Shaping a nanobody against an HPt domain

A largely helical surface that mixes greasy side chains with charged and polar ones poses a chemical problem: a binder must cover the nonpolar groups without stripping water from polar groups that then find no partner. Here that surface belongs to an HPt domain-containing protein from Clostridiaceae. All structures and outcomes below are computed, and none has been checked by experiment.

Target sequence: METVSCRYDIEGLAKDMEVDLTTISTLYSEYFLEMKENIYKSETLCAKEDYASLERIIHNIKGTSISLNIKDIYYTSLSLDNQLKNNKCEQATCGINTINELFNEAEKDIKEFFHQNGIEL

Starting nanobody: QVQLQESGGGLVQAGGSLRLSCAASGTIKIILNMGWYRQAPGKEREFVATITVFGFTDYADSVKGRFTISRDNAKNTVYLQMNSLKPEDTAVYYCAVRAILRGGSGRAYEYWGQGTQVTVSS

Here is the predicted structure of the unmutated complex.
């Protein structure tokens, strides 16, 4: 009846990986746990002005996000990672907040997609 | 366990080309990303290129247009074609993969090779 259009092509990714939706859902579940951990660490490191450690976390967010075709978080974290590498750290708090907002929206959309396919995350 | 075997490094004149290869083997359930990093003497390791299982690629600004990453999923192998090499490309090049192991937690981890030396002389 009502279809929810997910911003991320989860079915396409599953096809390219040659796995079913149940299998790929476990990757998204692990991604949610990792992202919550990394966002918390990022906020802590930013408050300490430990930008070298922050850059490494943002790099990991970038890598894990593109692994699951979550391009909006990838491009946002790419931009922040580049700023941190060039010692342009004044926008770090804003960048982390944007990543967090995008993650909250992504988690909602992805969980709804799986729910409509009979999979509870 | 994951074993990464890099090859193809060496000494080359500026303007020349090299092709790096890295084969991944072991108890791998799935490889999500494969990529290359490099570390020059006295510097921190830096990102060079990455490729995902669905063919997305990205490059460091310093190598865009000169380097091309590709992968052969059947062989679990990633390649880096390096053209128009410059002395500043001199570094140890490391292969990295983000993978989930069989029998593991289901979480993806990043695994690294031992590195291969690329030296570009002027």
């Amino acid at each position: 009846m009502e279809t929810v259009s997910c911003r991320y092509d989860i079915e396409g990714l599953a096809k390219d990986m040659e796995v079913d939706l149940t299998t790929i859902s476990t990757l998204y579940s692990e991604y949610f746990l990792e992202m919550k951990e990394n966002i918390y660490k990022s906020e802590t490191l930013c408050a300490k002005e430990d930008y070298a450690s922050l850059e490494r976390i943002i790099h990991n967010i970038k890598g894990t996000s593109i692994s699951l075709n979550i391009k909006d978080i990838y491009y946002t974290s790419l931009s922040l990672d580049n700023q941190l590498k060039n010692n342009k750290c004044e926008q770090a708090t804003c960048g982390i907040n944007t990543i967090n907002e995008l993650f909250n929206e992504a988690e909602k959309d992805i969980k709804e997609f799986f729910h409509q396919n009979g999979i509870e995350l | 366990q994951v074993q990464l075997q890099e090859s193809g490094g060496g000494l080359v004149q500026a303007g020349g080309s090299l092709r790096l290869s890295c084969a991944a083997s072991g108890t791998i359930k799935i490889i999500l990303n494969m990529g290359w990093y490099r570390q020059a003497p006295g510097k921190e390791r830096e990102f060079v290129a990455t490729i995902t299982v669905f063919g997305f690629t990205d490059y460091a600004d310093s190598v865009k247009g000169r380097f091309t990453i590709s992968r052969d999923n059947a062989k679990n192998t990633v390649y880096l074609q390096m053209n128009s090499l410059k002395p500043e490309d001199t570094a140890v090049y490391y292969c990295a993969v983000r993978a989930i192991l069989r029998g593991g937690s289901g979480r993806a981890y990043e695994y690294w090779g031992q590195g291969t030396q690329v030296t570009v002389s002027s």

Residues are numbered sequentially along each chain, not by an antibody scheme. Every edit is made to the nanobody, on the best design so far, called the current lead.

The first design combines Val53Phe and Phe54Gln in CDR2 with Arg107Lys in CDR3, and predicted binding is stronger than at the start. Val53 touches target Met17, while the larger Phe53 also reaches Asp16. Phe54 lies against target Leu13, Asp16 and Asn69; Gln54 keeps Leu13 and hydrogen bonds to Asn69 and the backbone of Ile66 and Ser67, which a phenyl ring cannot do. Lys107 trades a salt bridge to target Glu37 for contact with Glu30. The binder also shifts, so this result credits no single edit. All three are carried forward.

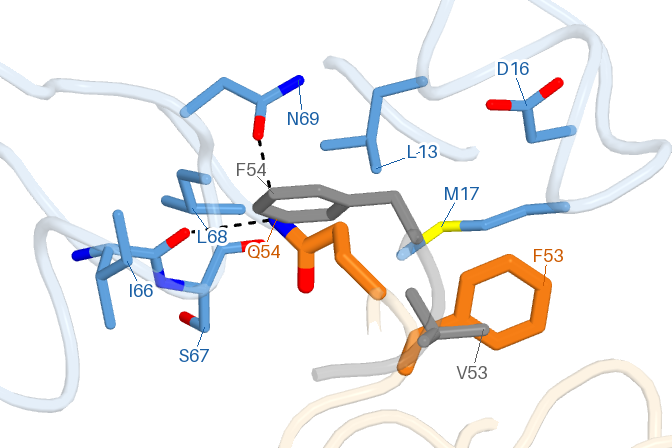
Phe54Gln and Val53Phe, with old side chains in gray, new ones in orange, and target residues including Asp16, Met17, Ser67 and Asn69 in blue. Dashes in these pictures mark polar contacts in a single prediction; the discussion ignores those that don't recur across predictions.

Ile30Leu, in CDR1, is predicted to stabilize the complex and joins the current lead. Both isomers touch target Met17 and Val19, so the contacts do not explain the gain. Moving the branch away from the backbone may ease the fit.

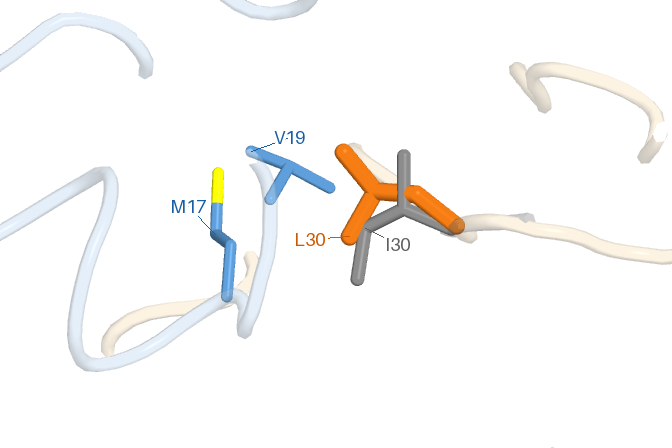
Ile30Leu beside target Met17 and Val19.

Ala108Leu, in CDR3, leaves predicted affinity about the same. Alanine grazes target Leu27 and Glu30, and leucine only skims Leu27, suggesting that the added carbons find little to cover. The edit is not kept.

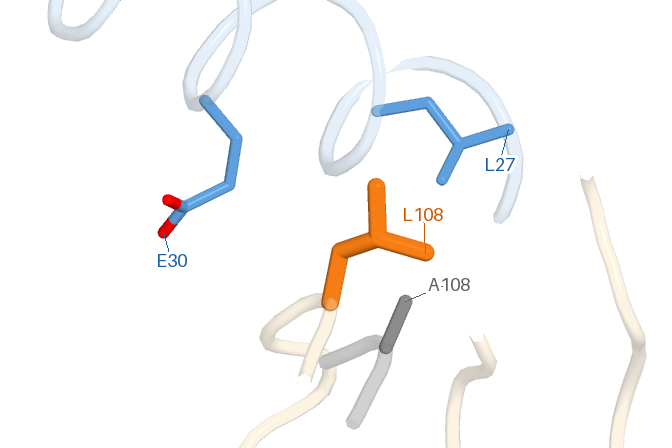
Ala108Leu near target Leu27 and Glu30.

With Phe53Tyr and Phe56Arg in CDR2 and Arg98Tyr in CDR3, predicted binding is far weaker. In the current lead, Phe53 meets target Asp16 and Met17, Phe56 covers target Ile66, and Arg98 pairs with target Glu30. The edited binder cannot be placed reliably, so there are no new contacts to interpret, and the current lead stands.

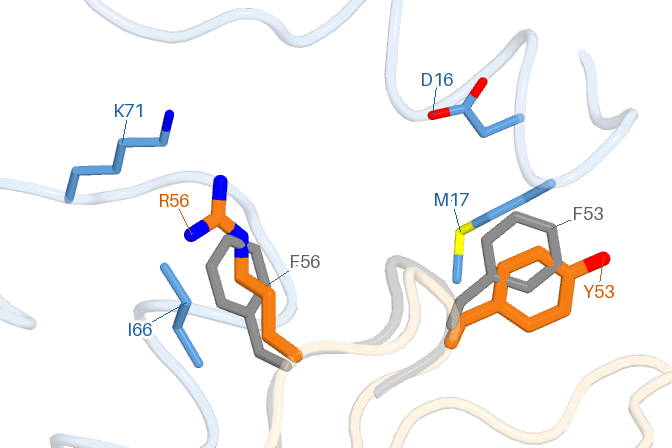
Phe56Arg and Phe53Tyr with target Asp16, Met17, Ile66 and Lys71.

Asn33Asp in CDR1, together with Thr52Lys and Phe56Leu in CDR2, is predicted to destabilize the complex greatly. Position 33 loses its faint touch on target Ser67. Lys52 leaves that serine for a salt bridge with target Glu34, and position 56 moves from target Ile66 to Gly63 and Thr64. As the binder shifts, its Leu30 loses both nonpolar partners. The new charge pair apparently cannot pay for the rearrangement, and the edits are dropped.

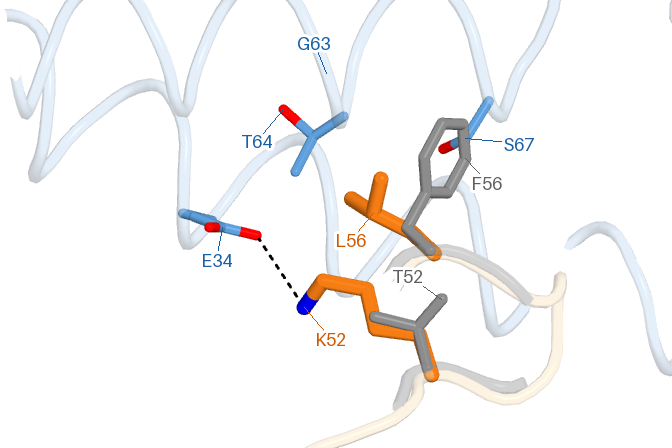
Phe56Leu and Thr52Lys with target Glu34, Gly63, Thr64 and Ser67, the old binder overlaid on the new pose.

Phe53Val restores the starting residue, and predicted affinity is much lower. Valine retains target Met17 but misses Asp16, while binder Gln54 loses its hydrogen bond to the target's Ile66 backbone. This isolates one edit from the first design: the ring matters in the current lead, perhaps by also positioning its neighbor. Phe53 stays.

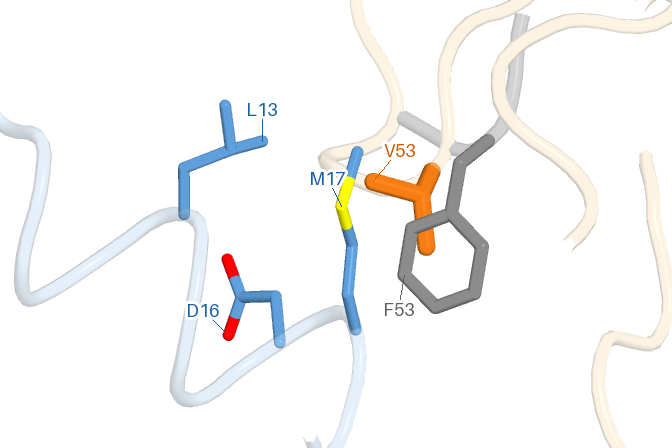
Phe53Val beside target Leu13, Asp16 and Met17.

Phe56Trp makes no appreciable difference to predicted binding. The larger ring keeps target Ile66 and adds Tyr74, while binder Arg98 loses its salt bridge to target Glu30. There seems to be room here for a bigger aromatic, but the current lead keeps phenylalanine.

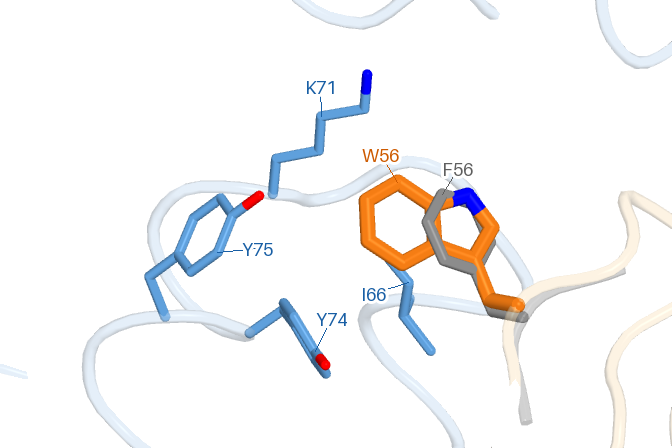
Phe56Trp among target Ile66, Lys71, Tyr74 and Tyr75.

Thr52Gln and Asp58Phe in CDR2, made with Ile100Val in CDR3, lower predicted affinity. Asp58 has a hydrogen bond to target His59 and a salt bridge to Lys62; Phe58 instead rests against target Lys62, Gly63, Ile66 and Tyr74. Gln52 loosens the contact with target Ser67, as the shorter Val100 does with target Leu27. The cost cannot be assigned to one edit, and none is kept.

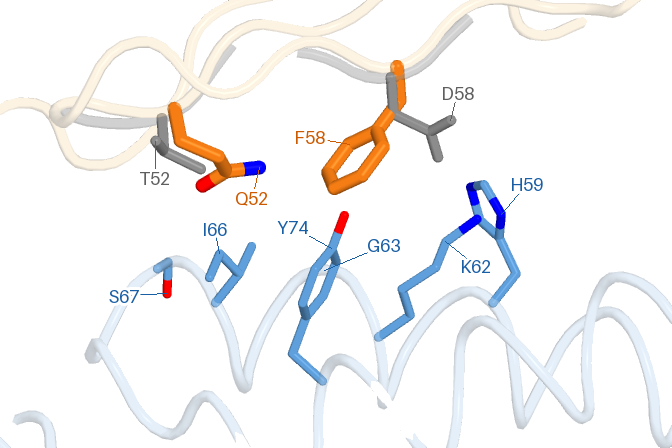
Asp58Phe and Thr52Gln with target residues including His59, Lys62, Ser67 and Tyr74.

After Leu32Phe in CDR1, predicted affinity is higher. Leucine touches target Met17 and Leu27, and phenylalanine keeps both while extending to Ser67 and Leu68. Its broad ring probably fills this mostly nonpolar patch more completely. Although binder Leu30 loses target Val19 and binder Asp58 loses its salt bridge, this design becomes the current lead.

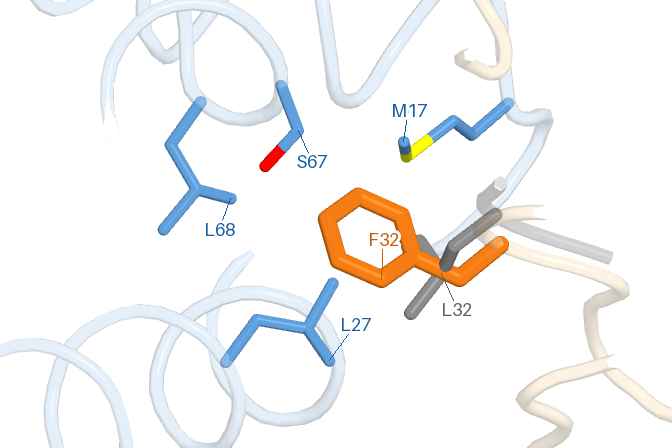
Leu32Phe among target Met17, Leu27, Ser67 and Leu68.

Phe56Leu, now on its own, makes predicted binding much weaker. Leucine still touches target Ile66, but binder Gln54 loses its hydrogen bonds to the target backbone and bonds to target Asp16 instead. Since tryptophan is tolerated, an aromatic ring here may help seat CDR2. Phe56 is retained.

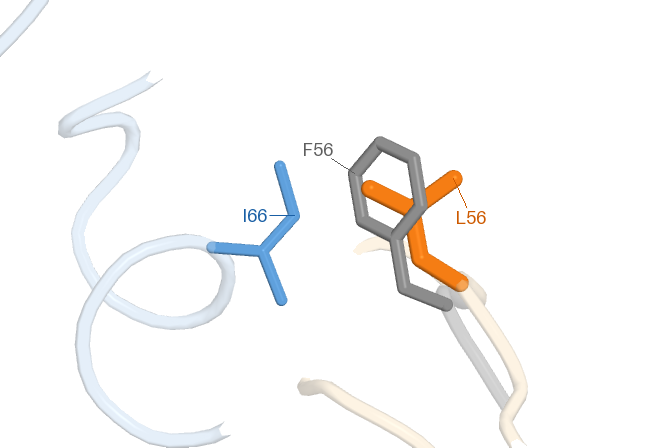
Phe56Leu beside target Ile66.

The combination of Phe32Trp, Thr52Asn and Ile100Phe is predicted to destabilize the complex severely. Trp32 gives up target Met17 and Ser67 and reaches Glu30, Tyr31 and Glu34. Asn52 hydrogen bonds to target Ser67, and Phe100 spreads from target Leu27 to Thr26 and Glu30. However, the binder shifts and its Gln54 lets go of the target backbone. The added bulk may push it out of register, and the design is set aside.

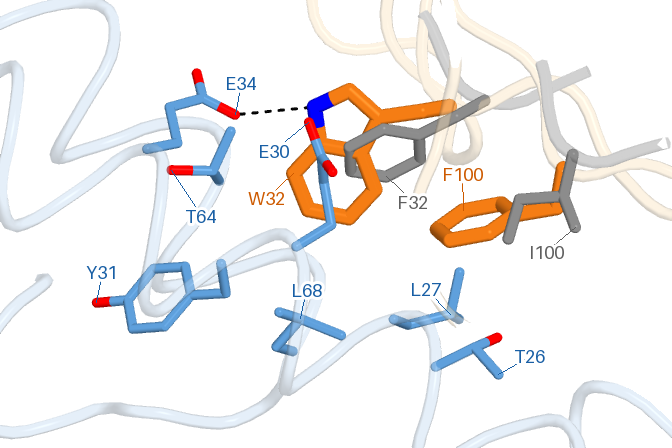
Phe32Trp and Ile100Phe with target residues including Leu27, Glu30, Tyr31 and Glu34, the old binder overlaid on the new pose.

Leu30Met weakens predicted binding. Methionine keeps target Met17 and regains Val19, and binder Asp58 recovers its salt bridge, so the contacts do not account for the decline. Ordering a more flexible side chain may carry a cost. Leu30 stays.

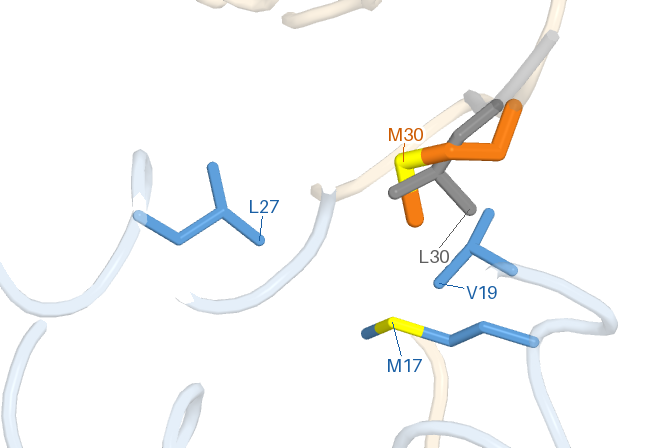
Leu30Met near target Met17, Val19 and Leu27.

With Phe53Asn, predicted affinity falls sharply. Like valine, asparagine holds target Met17 but not Asp16, and binder Gln54 again loses hydrogen bonding to the target backbone. Similar results from a polar and a nonpolar replacement suggest that the ring's size and shape matter. The edit is discarded.

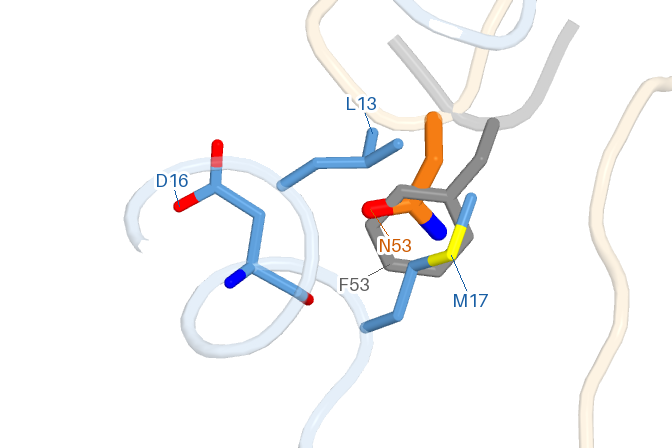
Phe53Asn beside target Leu13, Asp16 and Met17.

Phe32Ser, Asp58Tyr and Arg98Lys together give far weaker predicted binding. Ser32 only brushes target Met17 and Leu27, Tyr58 exchanges the hydrogen bond to target His59 for contact with Gly63 and Ile66, and Lys98 preserves the salt bridge to target Glu30. Uncovering the nonpolar patch is a plausible cause, though it is not tested alone. The current lead is unchanged.

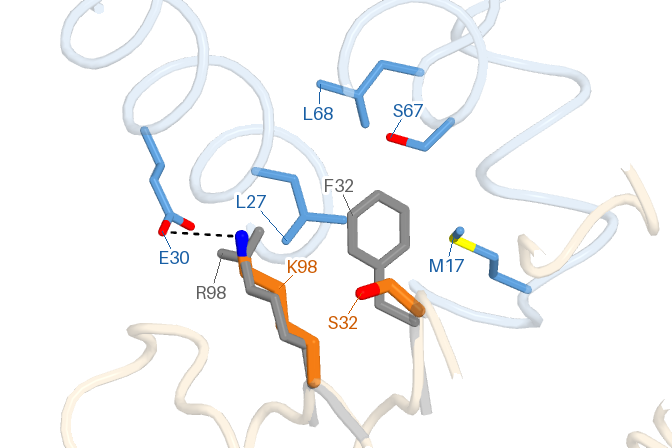
Phe32Ser and Arg98Lys with target Met17, Leu27, Glu30, Ser67 and Leu68.

Leu30Phe is predicted to destabilize the complex substantially. Like leucine, the ring contacts only target Met17. Elsewhere polar contacts form, but binder Thr52 leaves target Ser67. These changes do not clearly explain so large a loss; the ring may simply fit poorly. The edit is not kept.

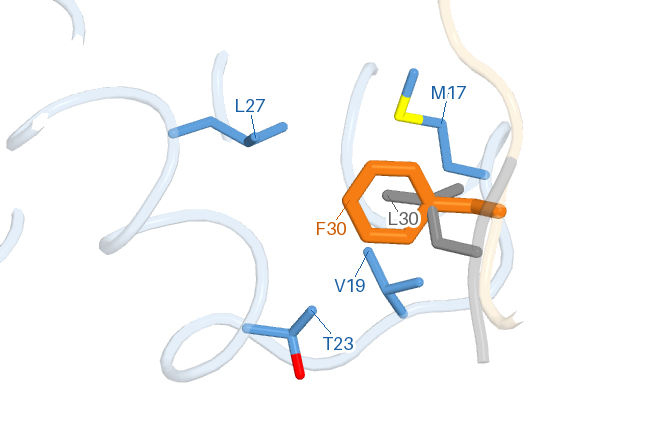
Leu30Phe near target Met17, Val19, Thr23 and Leu27.

The best design overall carries Ile30Leu, Leu32Phe, Val53Phe, Phe54Gln and Arg107Lys. Its predicted binding is far stronger than the starting nanobody's, and its interface is modelled with confidence.

Final sequence: QVQLQESGGGLVQAGGSLRLSCAASGTIKLIFNMGWYRQAPGKEREFVATITFQGFTDYADSVKGRFTISRDNAKNTVYLQMNSLKPEDTAVYYCAVRAILRGGSGKAYEYWGQGTQVTVSS

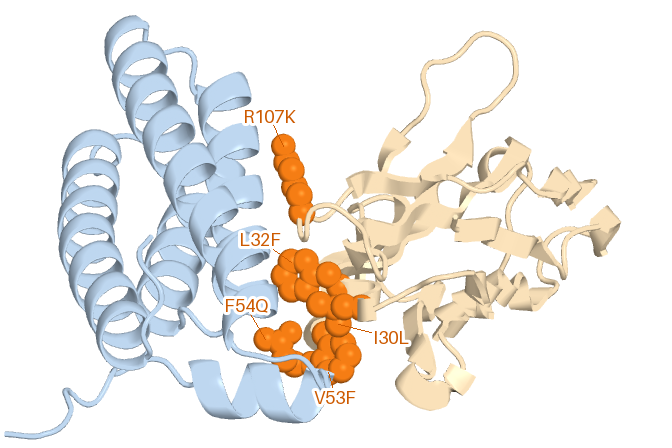
The final complex, with the target in pale blue, the binder in pale orange and side chains that differ from the start as orange spheres.

Against this target, the predictions favor well-fitted nonpolar side chains around its Met17: leucine at binder position 30 and phenylalanine at 32 and 53. They also favor an aromatic at binder position 56, over target Ile66. Binder Gln54 supplies hydrogen bonds to the target backbone at Ile66 and Ser67; its contribution is never isolated, but several large setbacks coincide with losing one or both. Salt bridges seem less decisive, since the one from binder Arg98 can disappear with little predicted effect.

The predictions argue against smaller side chains at binder positions 53 and 56, methionine or phenylalanine at 30 and, less certainly, serine or tryptophan at 32. Added contacts alone do not ensure higher predicted affinity, so each is best weighed against what it disturbs nearby.